Scientist: The surface this binder covers is a patch of strands and neighbouring loops on a DUF1508 domain-containing protein from Alphaproteobacteria, where hydrophobic side chains lie among several arginines.

The target sequence is: MAAMTGVIRVCQEGRFRLYMADGRSELFILSRRAPLEPQDLEELARRKASVTVRCEDAPGRAARLAEDVTAAGTARR

The starting minibinder, 90 residues long, is: SEEEKKELQYIIDYLFFMAMGGYEPIDSPAFKAYKEAKAIIAKGISEEQKAELRKLAKKIRSEAKKEARREGKSTKKVDETYDELMALLA

Predicted starting complex, target first:
Amino acid sequence: MAAMTGVIRVCQEGRFRLYMADGRSELFILSRRAPLEPQDLEELARRKASVTVRCEDAPGRAARLAEDVTAAGTARR
Amino acid sequence: SEEEKKELQYIIDYLFFMAMGGYEPIDSPAFKAYKEAKAIIAKGISEEQKAELRKLAKKIRSEAKKEARREGKSTKKVDETYDELMALLA
Repeated sequence: MAAMTGVIRVCQEGRFRLYMADGRSELFILSRRAPLEPQDLEELARRKASVTVRCEDAPGRAARLAEDVTAAGTARR
Repeated sequence: SEEEKKELQYIIDYLFFMAMGGYEPIDSPAFKAYKEAKAIIAKGISEEQKAELRKLAKKIRSEAKKEARREGKSTKKVDETYDELMALLA
């Protein structure tokens, strides 16, 4: 399980690209096990919220599997 | 400009997301076209590269329409997104 922090600039039906402060970006698809819905991602993207993505590598797939997405600015602590 | 690059990146990402299946192989035609398009946009677009980008976008549109049909969805949003991209490349 890895974690990456950045801003979602674009998302559609659980697919999204995360843009990180160091200039990297990574492609994700939201896991069905994640505790949020695709429309929650759209709200975070619309607000340009900084988010942390918890993810699994997915060898052979175009996108990493996002198991959770939480807003960094609204997280406890 | 940097703003133009951001807009192109947004639209090409959005178009590709409509082509992505729930499992998309790393060697899929849509993903290959998408990666090539992203590389062109990142380098800055000459008039010569616009032609190649339009060609890549057509391939991604084709894959997105297949995915929409497979899911029983309208292809209208795919075409609208493609048209917006072509307007930026005019």

How do they meet?

Colleague: Every structure here, and every gain, loss or lack of change, is computed rather than measured. The binder's first helix lies across target V10, with binder F17 nestled among target V10, C11, Q12, R15, F16 and L27. The following loop makes backbone hydrogen bonds to target R15, G60, R61 and A62, and F31 on the binder's second helix rests against target L27 and A62.

Scientist: What happens with Y to L at position 10 and Y to K at position 14?

Colleague: This candidate outperforms the start in silico and becomes the parent sequence. In the first helix, L10 reaches target R9 and Y19 as well as V10, while K14 only grazes target V10 and Q12, which the tyrosine covered. The leucine may fit better, but neither mutation is tested alone.

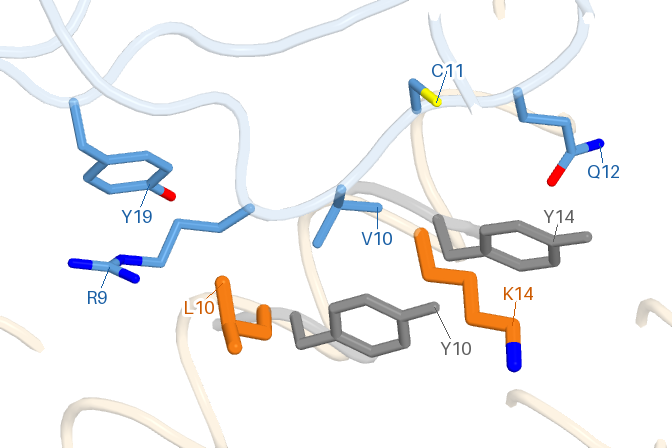
Y to L at position 10 and Y to K at position 14 near target R9, V10, Q12 and Y19, with old side chains gray, new ones orange and target residues blue. The close-ups each come from a single predicted structure, whose polar contacts are dashed; the text counts only contacts that most of the models share.

Scientist: And K to E at position 6 with G to N at position 21?

Colleague: The pair is predicted to weaken binding greatly. E6 gains a salt bridge to target R9, but N21 loses the backbone hydrogen bond that glycine made to target R15, and binder F16 and I26 lose contacts too. The loop may need a backbone shape that glycine adopts more easily.

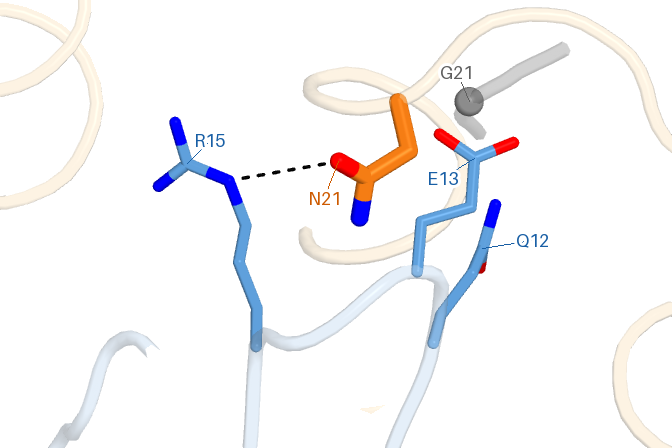
G to N at position 21 near target Q12, E13 and R15, with the old binder laid onto the new pose.

Scientist: What about Y to D at position 23 and E to A at position 52?

Colleague: Predicted binding is about the same, so the parent sequence stays. In the loop, D23 lies against target R61 as the tyrosine did and adds a salt bridge, with no evident benefit. Position 52, in the third helix, has no lasting target contact either way.

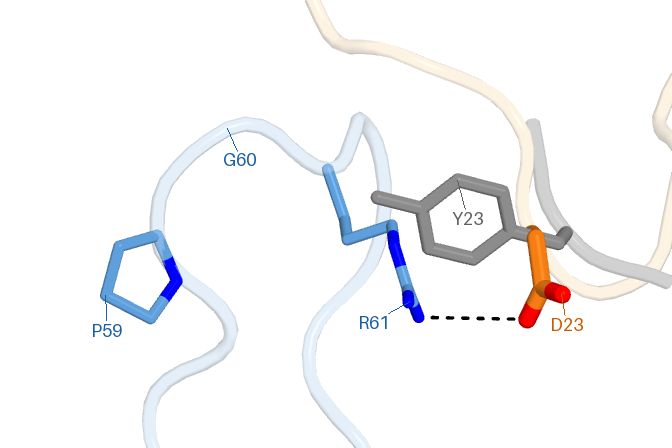
Y to D at position 23 beside target P59, G60 and R61.

Scientist: How do M to Y at position 20 and F to L at position 31 fare?

Colleague: They underperform badly in silico. In the parent sequence, M20 sits against target R15 and I29, and F31 against target L27 and A62. The candidate cannot be placed reliably on the target, so there are no trustworthy new contacts to explain the loss.

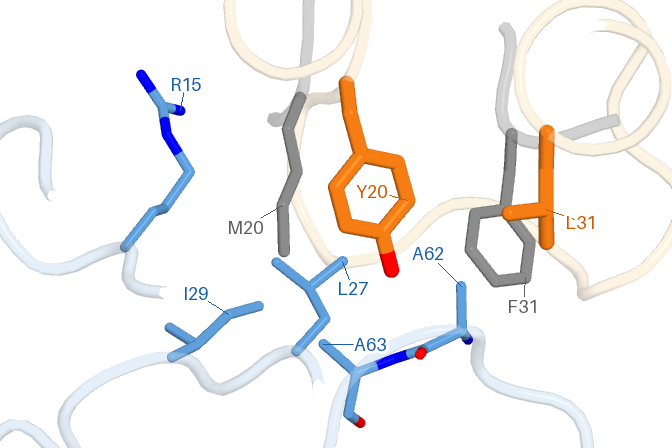
M to Y at position 20 and F to L at position 31, with target R15, L27, I29 and A62.

Scientist: Suppose we take D to E at position 13.

Colleague: It comes out level in silico and is not kept. The longer side chain trades a hydrogen bond to target Y19 for a salt bridge to target R17, still touching target V10. Other contacts shift, and the gains and losses may cancel.

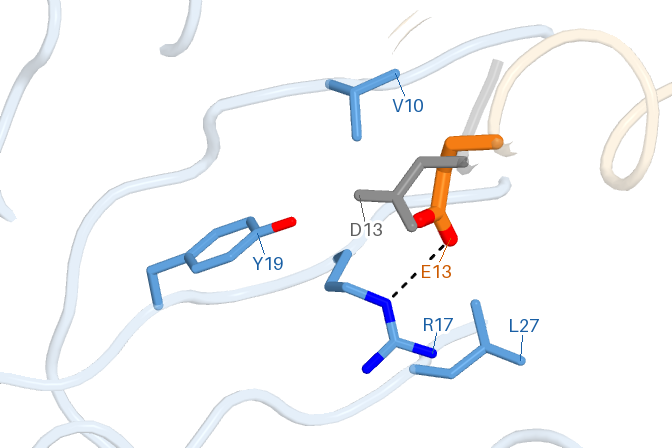
D to E at position 13 among target V10, R17, Y19 and L27.

Scientist: What of F to W at position 16 with P to F at position 25?

Colleague: Binding is predicted to weaken sharply. Binder F16 rested on target L27, which the larger tryptophan only brushes. F25 gains contact with target R61 but removes a proline that may shape the loop. Either could be responsible.

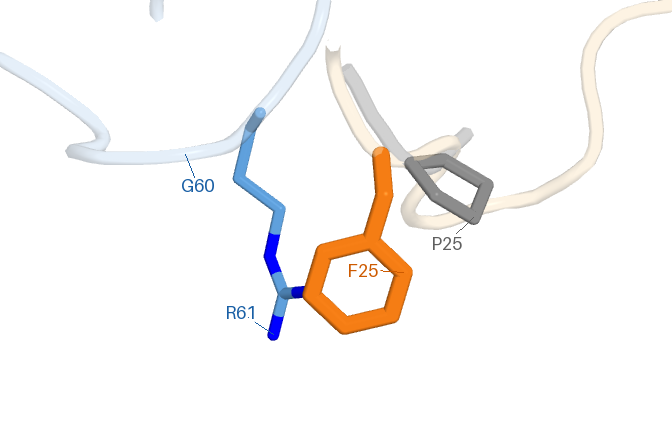
P to F at position 25 next to target G60 and R61.

Scientist: And F to V at position 31 alone?

Colleague: That underperforms in silico. The ring spanned target L27 and A62, whereas valine loses the first and scarcely reaches the second. It seems too short for this hydrophobic patch.

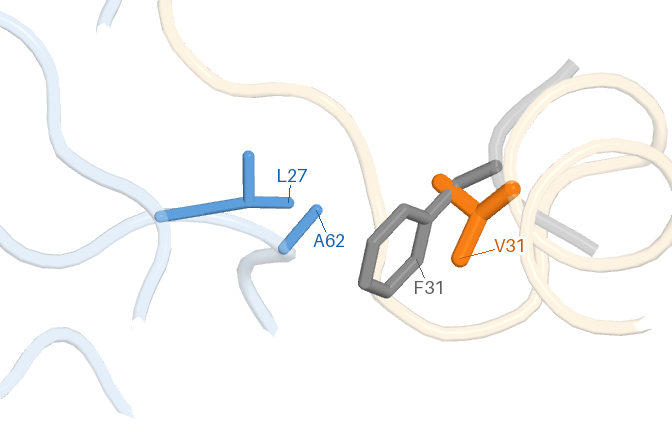
F to V at position 31 opposite target L27 and A62.

Scientist: What does F to M at position 31 do alongside E to Q at position 71?

Colleague: The combination is predicted to weaken binding. M31 still meets target L27 and A62, and Q71, in the third helix, removes a negative charge near target E13, so the contacts offer no clear explanation. A rigid ring may suit position 31 better than a flexible chain.

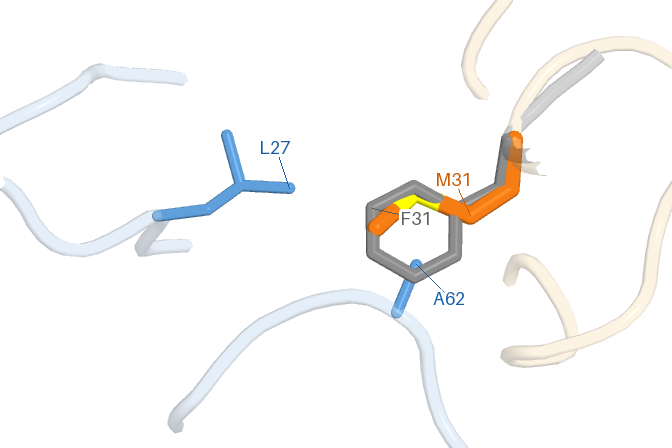
F to M at position 31 opposite target L27 and A62.

Scientist: How about E to W at position 24?

Colleague: It underperforms by a wide margin in silico. The backbone hydrogen bond with target A62 survives, and tryptophan adds contacts with target I29, R61 and A63. But binder F16, I26 and K38 lose contacts, suggesting that the bulk disturbs the fit elsewhere.

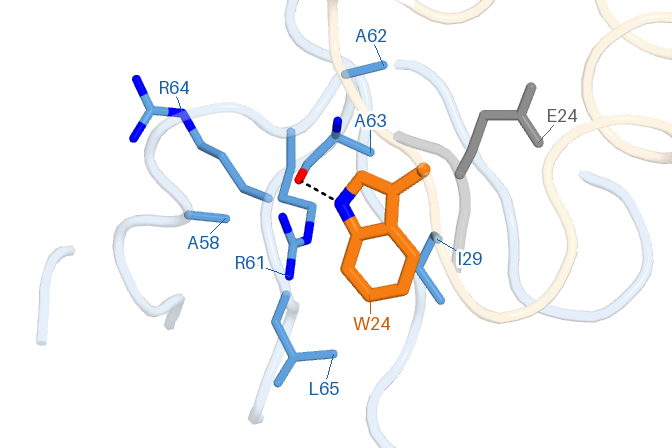
E to W at position 24 among target I29, R61, A62 and A63.

Scientist: Then F to I at position 17 with E to V at position 24?

Colleague: Weaker binding is predicted. I17 keeps target V10, R15 and F16 but no longer reaches target C11, Q12 or L27. V24 preserves the glutamate's contacts with target A62, so the missing ring is the likelier cause.

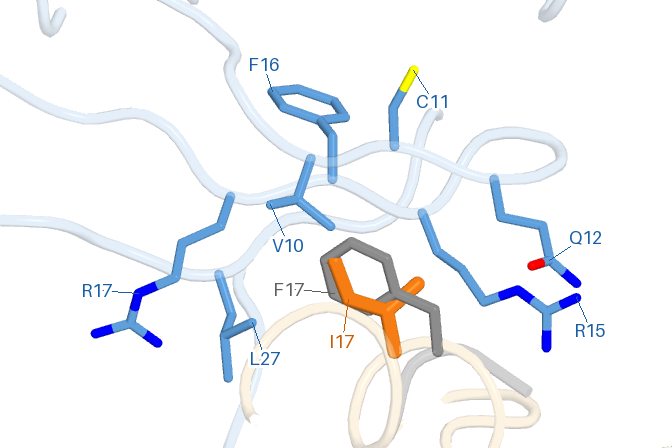
F to I at position 17 among target V10, C11, Q12, R15, F16 and L27.

Scientist: What comes of G to R at position 22?

Colleague: It is predicted to strengthen binding and joins the parent sequence. Glycine hardly engaged the target, while arginine lies along target I29 and R32 and hydrogen bonds to the backbone of target L30. Binder M20 also gains target A63. These additions apparently outweigh placing a positive charge near target R15 and R32.

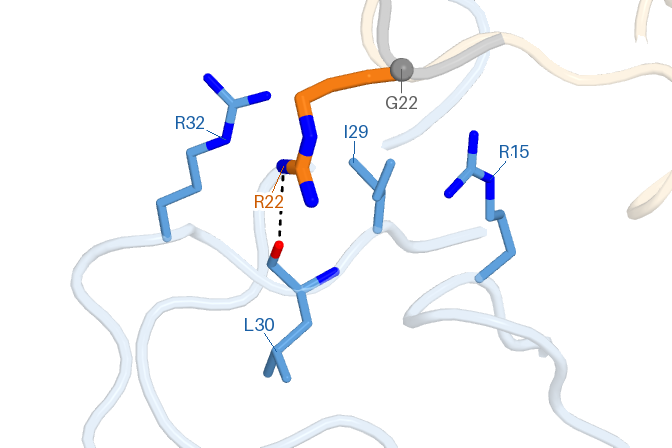
G to R at position 22 beside target R15, I29, L30 and R32.

Scientist: And M to F at position 18 with Y to I at position 23?

Colleague: The candidate ties in silico, and neither mutation is kept. Position 18 still touches target Q12, and position 23 target R61. Both appear to accept varied side chains.

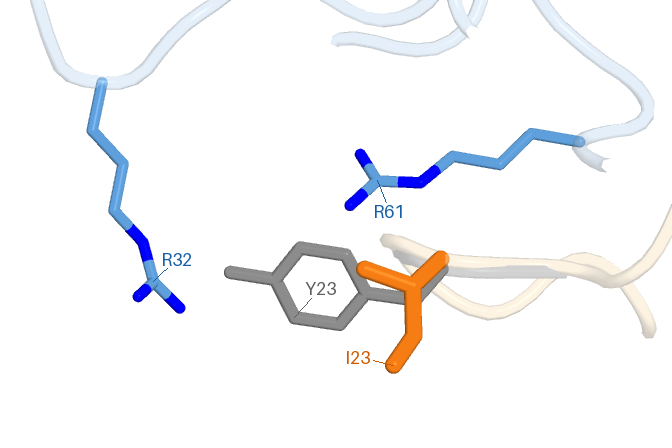
Y to I at position 23 near target R32 and R61.

Scientist: What about M to Q at position 20 with F to M at position 31?

Colleague: Predicted binding weakens a great deal. Q20 retains the backbone hydrogen bond to target R15 but gives up methionine's packing against target R15, L27, I29 and A63. A polar amide probably suits that largely greasy spot poorly. M31 keeps its contacts, though it may share the blame.

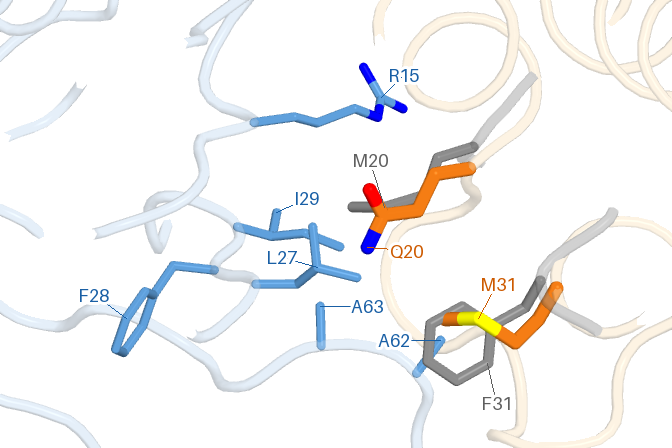
M to Q at position 20 and F to M at position 31, with target R15, L27, I29, A62 and A63.

Scientist: How do K to E at position 6 and K to Y at position 14 compare?

Colleague: They outperform the parent sequence in silico, and both carry forward. K6 had no stable partner, whereas E6 pairs with target R9. The restored Y14 covers target V10 and Q12 and hydrogen bonds to the latter. Either may help, and E6 appearing here points to N21 as the trouble in the earlier pairing.

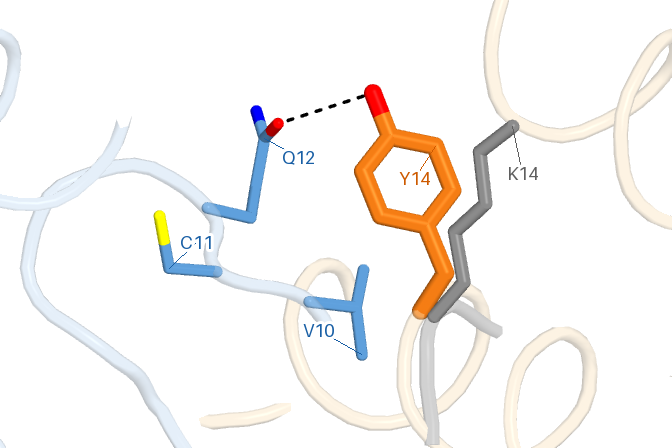
K to Y at position 14 beside target V10, C11 and Q12.

Scientist: Take E to R at position 24 with E to D at position 71.

Colleague: That is predicted to weaken binding severely. R24 keeps the backbone bond to target A62, but its packing moves to target I29, which binder M20 loses. Binder I26 also loses target R61, as it did with W24, so large residues here may crowd the loop. D71 no longer sits near target E13, and its share is unknown.

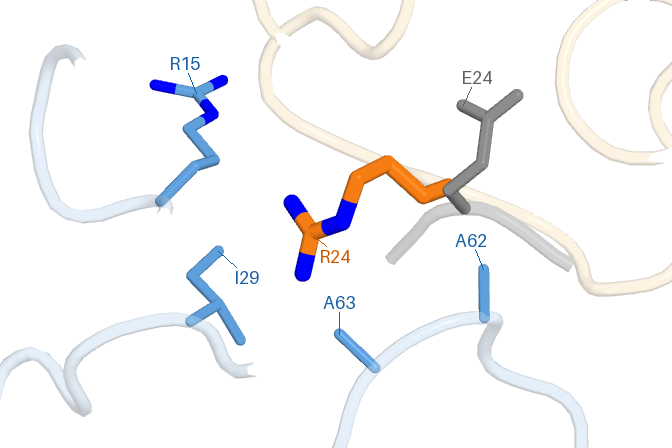
E to R at position 24 near target R15, I29, A62 and A63.

Scientist: And E to D at position 6?

Colleague: The prediction hardly moves, so E6 stays. Both acids form the salt bridge with target R9, suggesting that length matters little here.

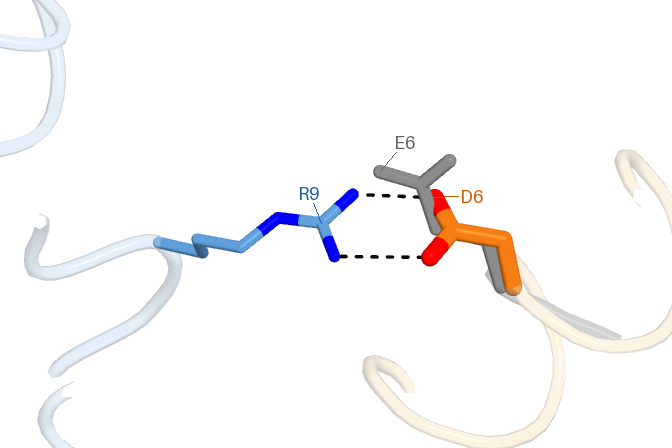
E to D at position 6 facing target R9.

Scientist: What happens with Y to G at position 14?

Colleague: It matches the parent sequence in silico and is not adopted. Glycine loses the hydrogen bond to target Q12 and most contact with that residue and target V10. The contacts don't explain the tie, but it hints that E6 mattered more than Y14 when they arrived together.

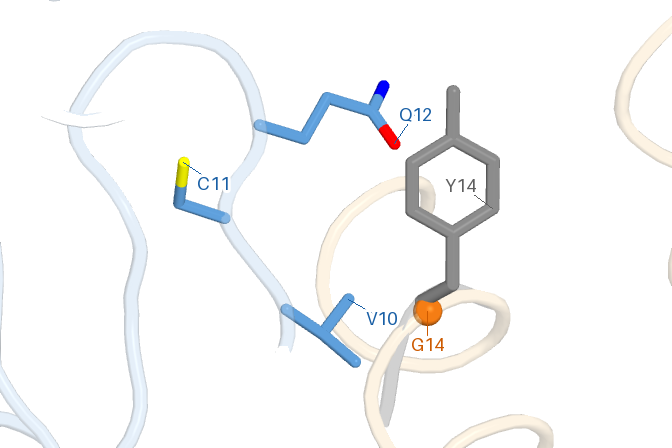
Y to G at position 14 beside target V10, C11 and Q12.

Scientist: What about L to D at position 10 with I to E at position 26?

Colleague: This candidate underperforms in silico. D10 forms a salt bridge with target R9 and touches target V10, but loses leucine's contact with target Y19. E26 keeps the backbone bond to target G60 and still lies against target G60 and R61. Shielding either new charge from water may cost more than the salt bridge returns.

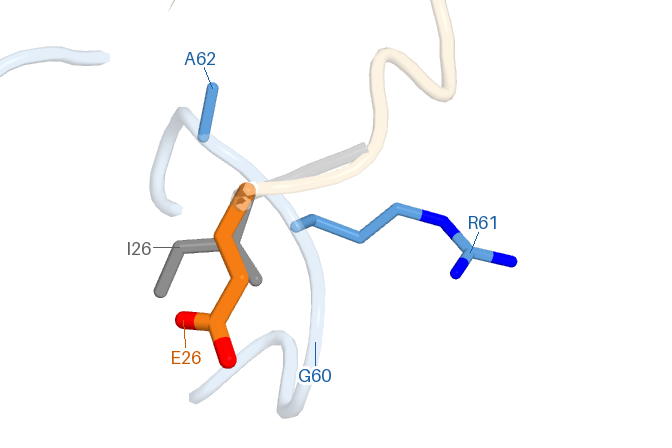
I to E at position 26 along target G60, R61 and A62.

Scientist: And F to H at position 17?

Colleague: The mutation is predicted to weaken binding. Histidine adds a hydrogen bond to target Q12 but loses target C11, R17 and L27. Like isoleucine, it seems to fill this site less completely than phenylalanine.

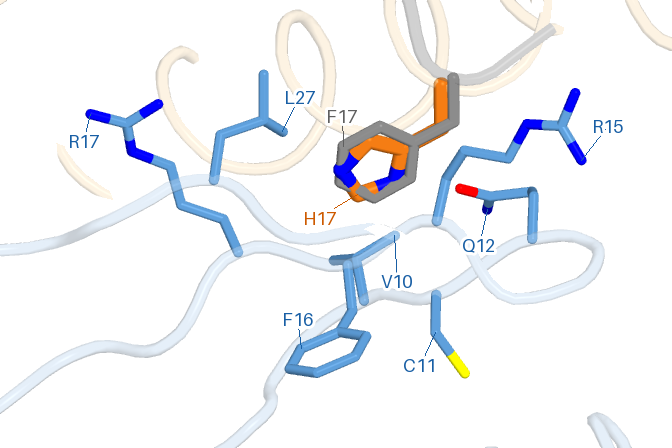
F to H at position 17 among target V10, C11, Q12, R15, F16, R17 and L27.

Scientist: Which design comes out best overall?

Colleague: The one carrying K to E at position 6, Y to L at position 10 and G to R at position 22, with position 14 back to tyrosine. It far outperforms the start in silico, and its interface is predicted with confidence.

Its sequence is: SEEEKEELQLIIDYLFFMAMGRYEPIDSPAFKAYKEAKAIIAKGISEEQKAELRKLAKKIRSEAKKEARREGKSTKKVDETYDELMALLA

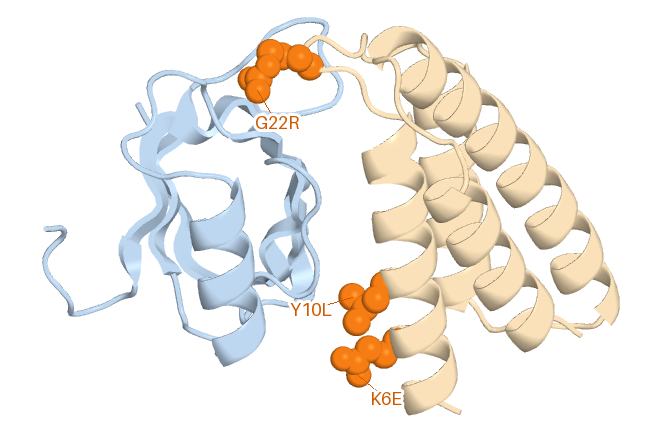
The whole final complex, with the target pale blue, the binder pale orange and side chains that differ from the start as orange spheres.

Scientist: So what does this target want from a binder?

Colleague: The predictions favor a hydrophobic centre: phenylalanine at binder position 17 between target V10 and L27, methionine at 20 against target R15, L27 and I29, and phenylalanine at 31 across target L27 and A62. Around it, they favor arginine at 22 reaching the backbone of target L30, an acid at 6 facing target R9, and leucine at 10 near target Y19. Binder E24 and I26 hold the loop to target A62 and G60 through backbone hydrogen bonds. The evidence for positions 6, 10, 20 and 26 rests mainly on paired mutations, while 14, 18 and 23 look tolerant.

The predictions argue against smaller or polar replacements in the centre, against tryptophan or arginine at 24 and, less certainly, against disturbing binder F16, G21 or P25. An extra salt bridge or hydrogen bond is not expected to help if it costs the packing around it.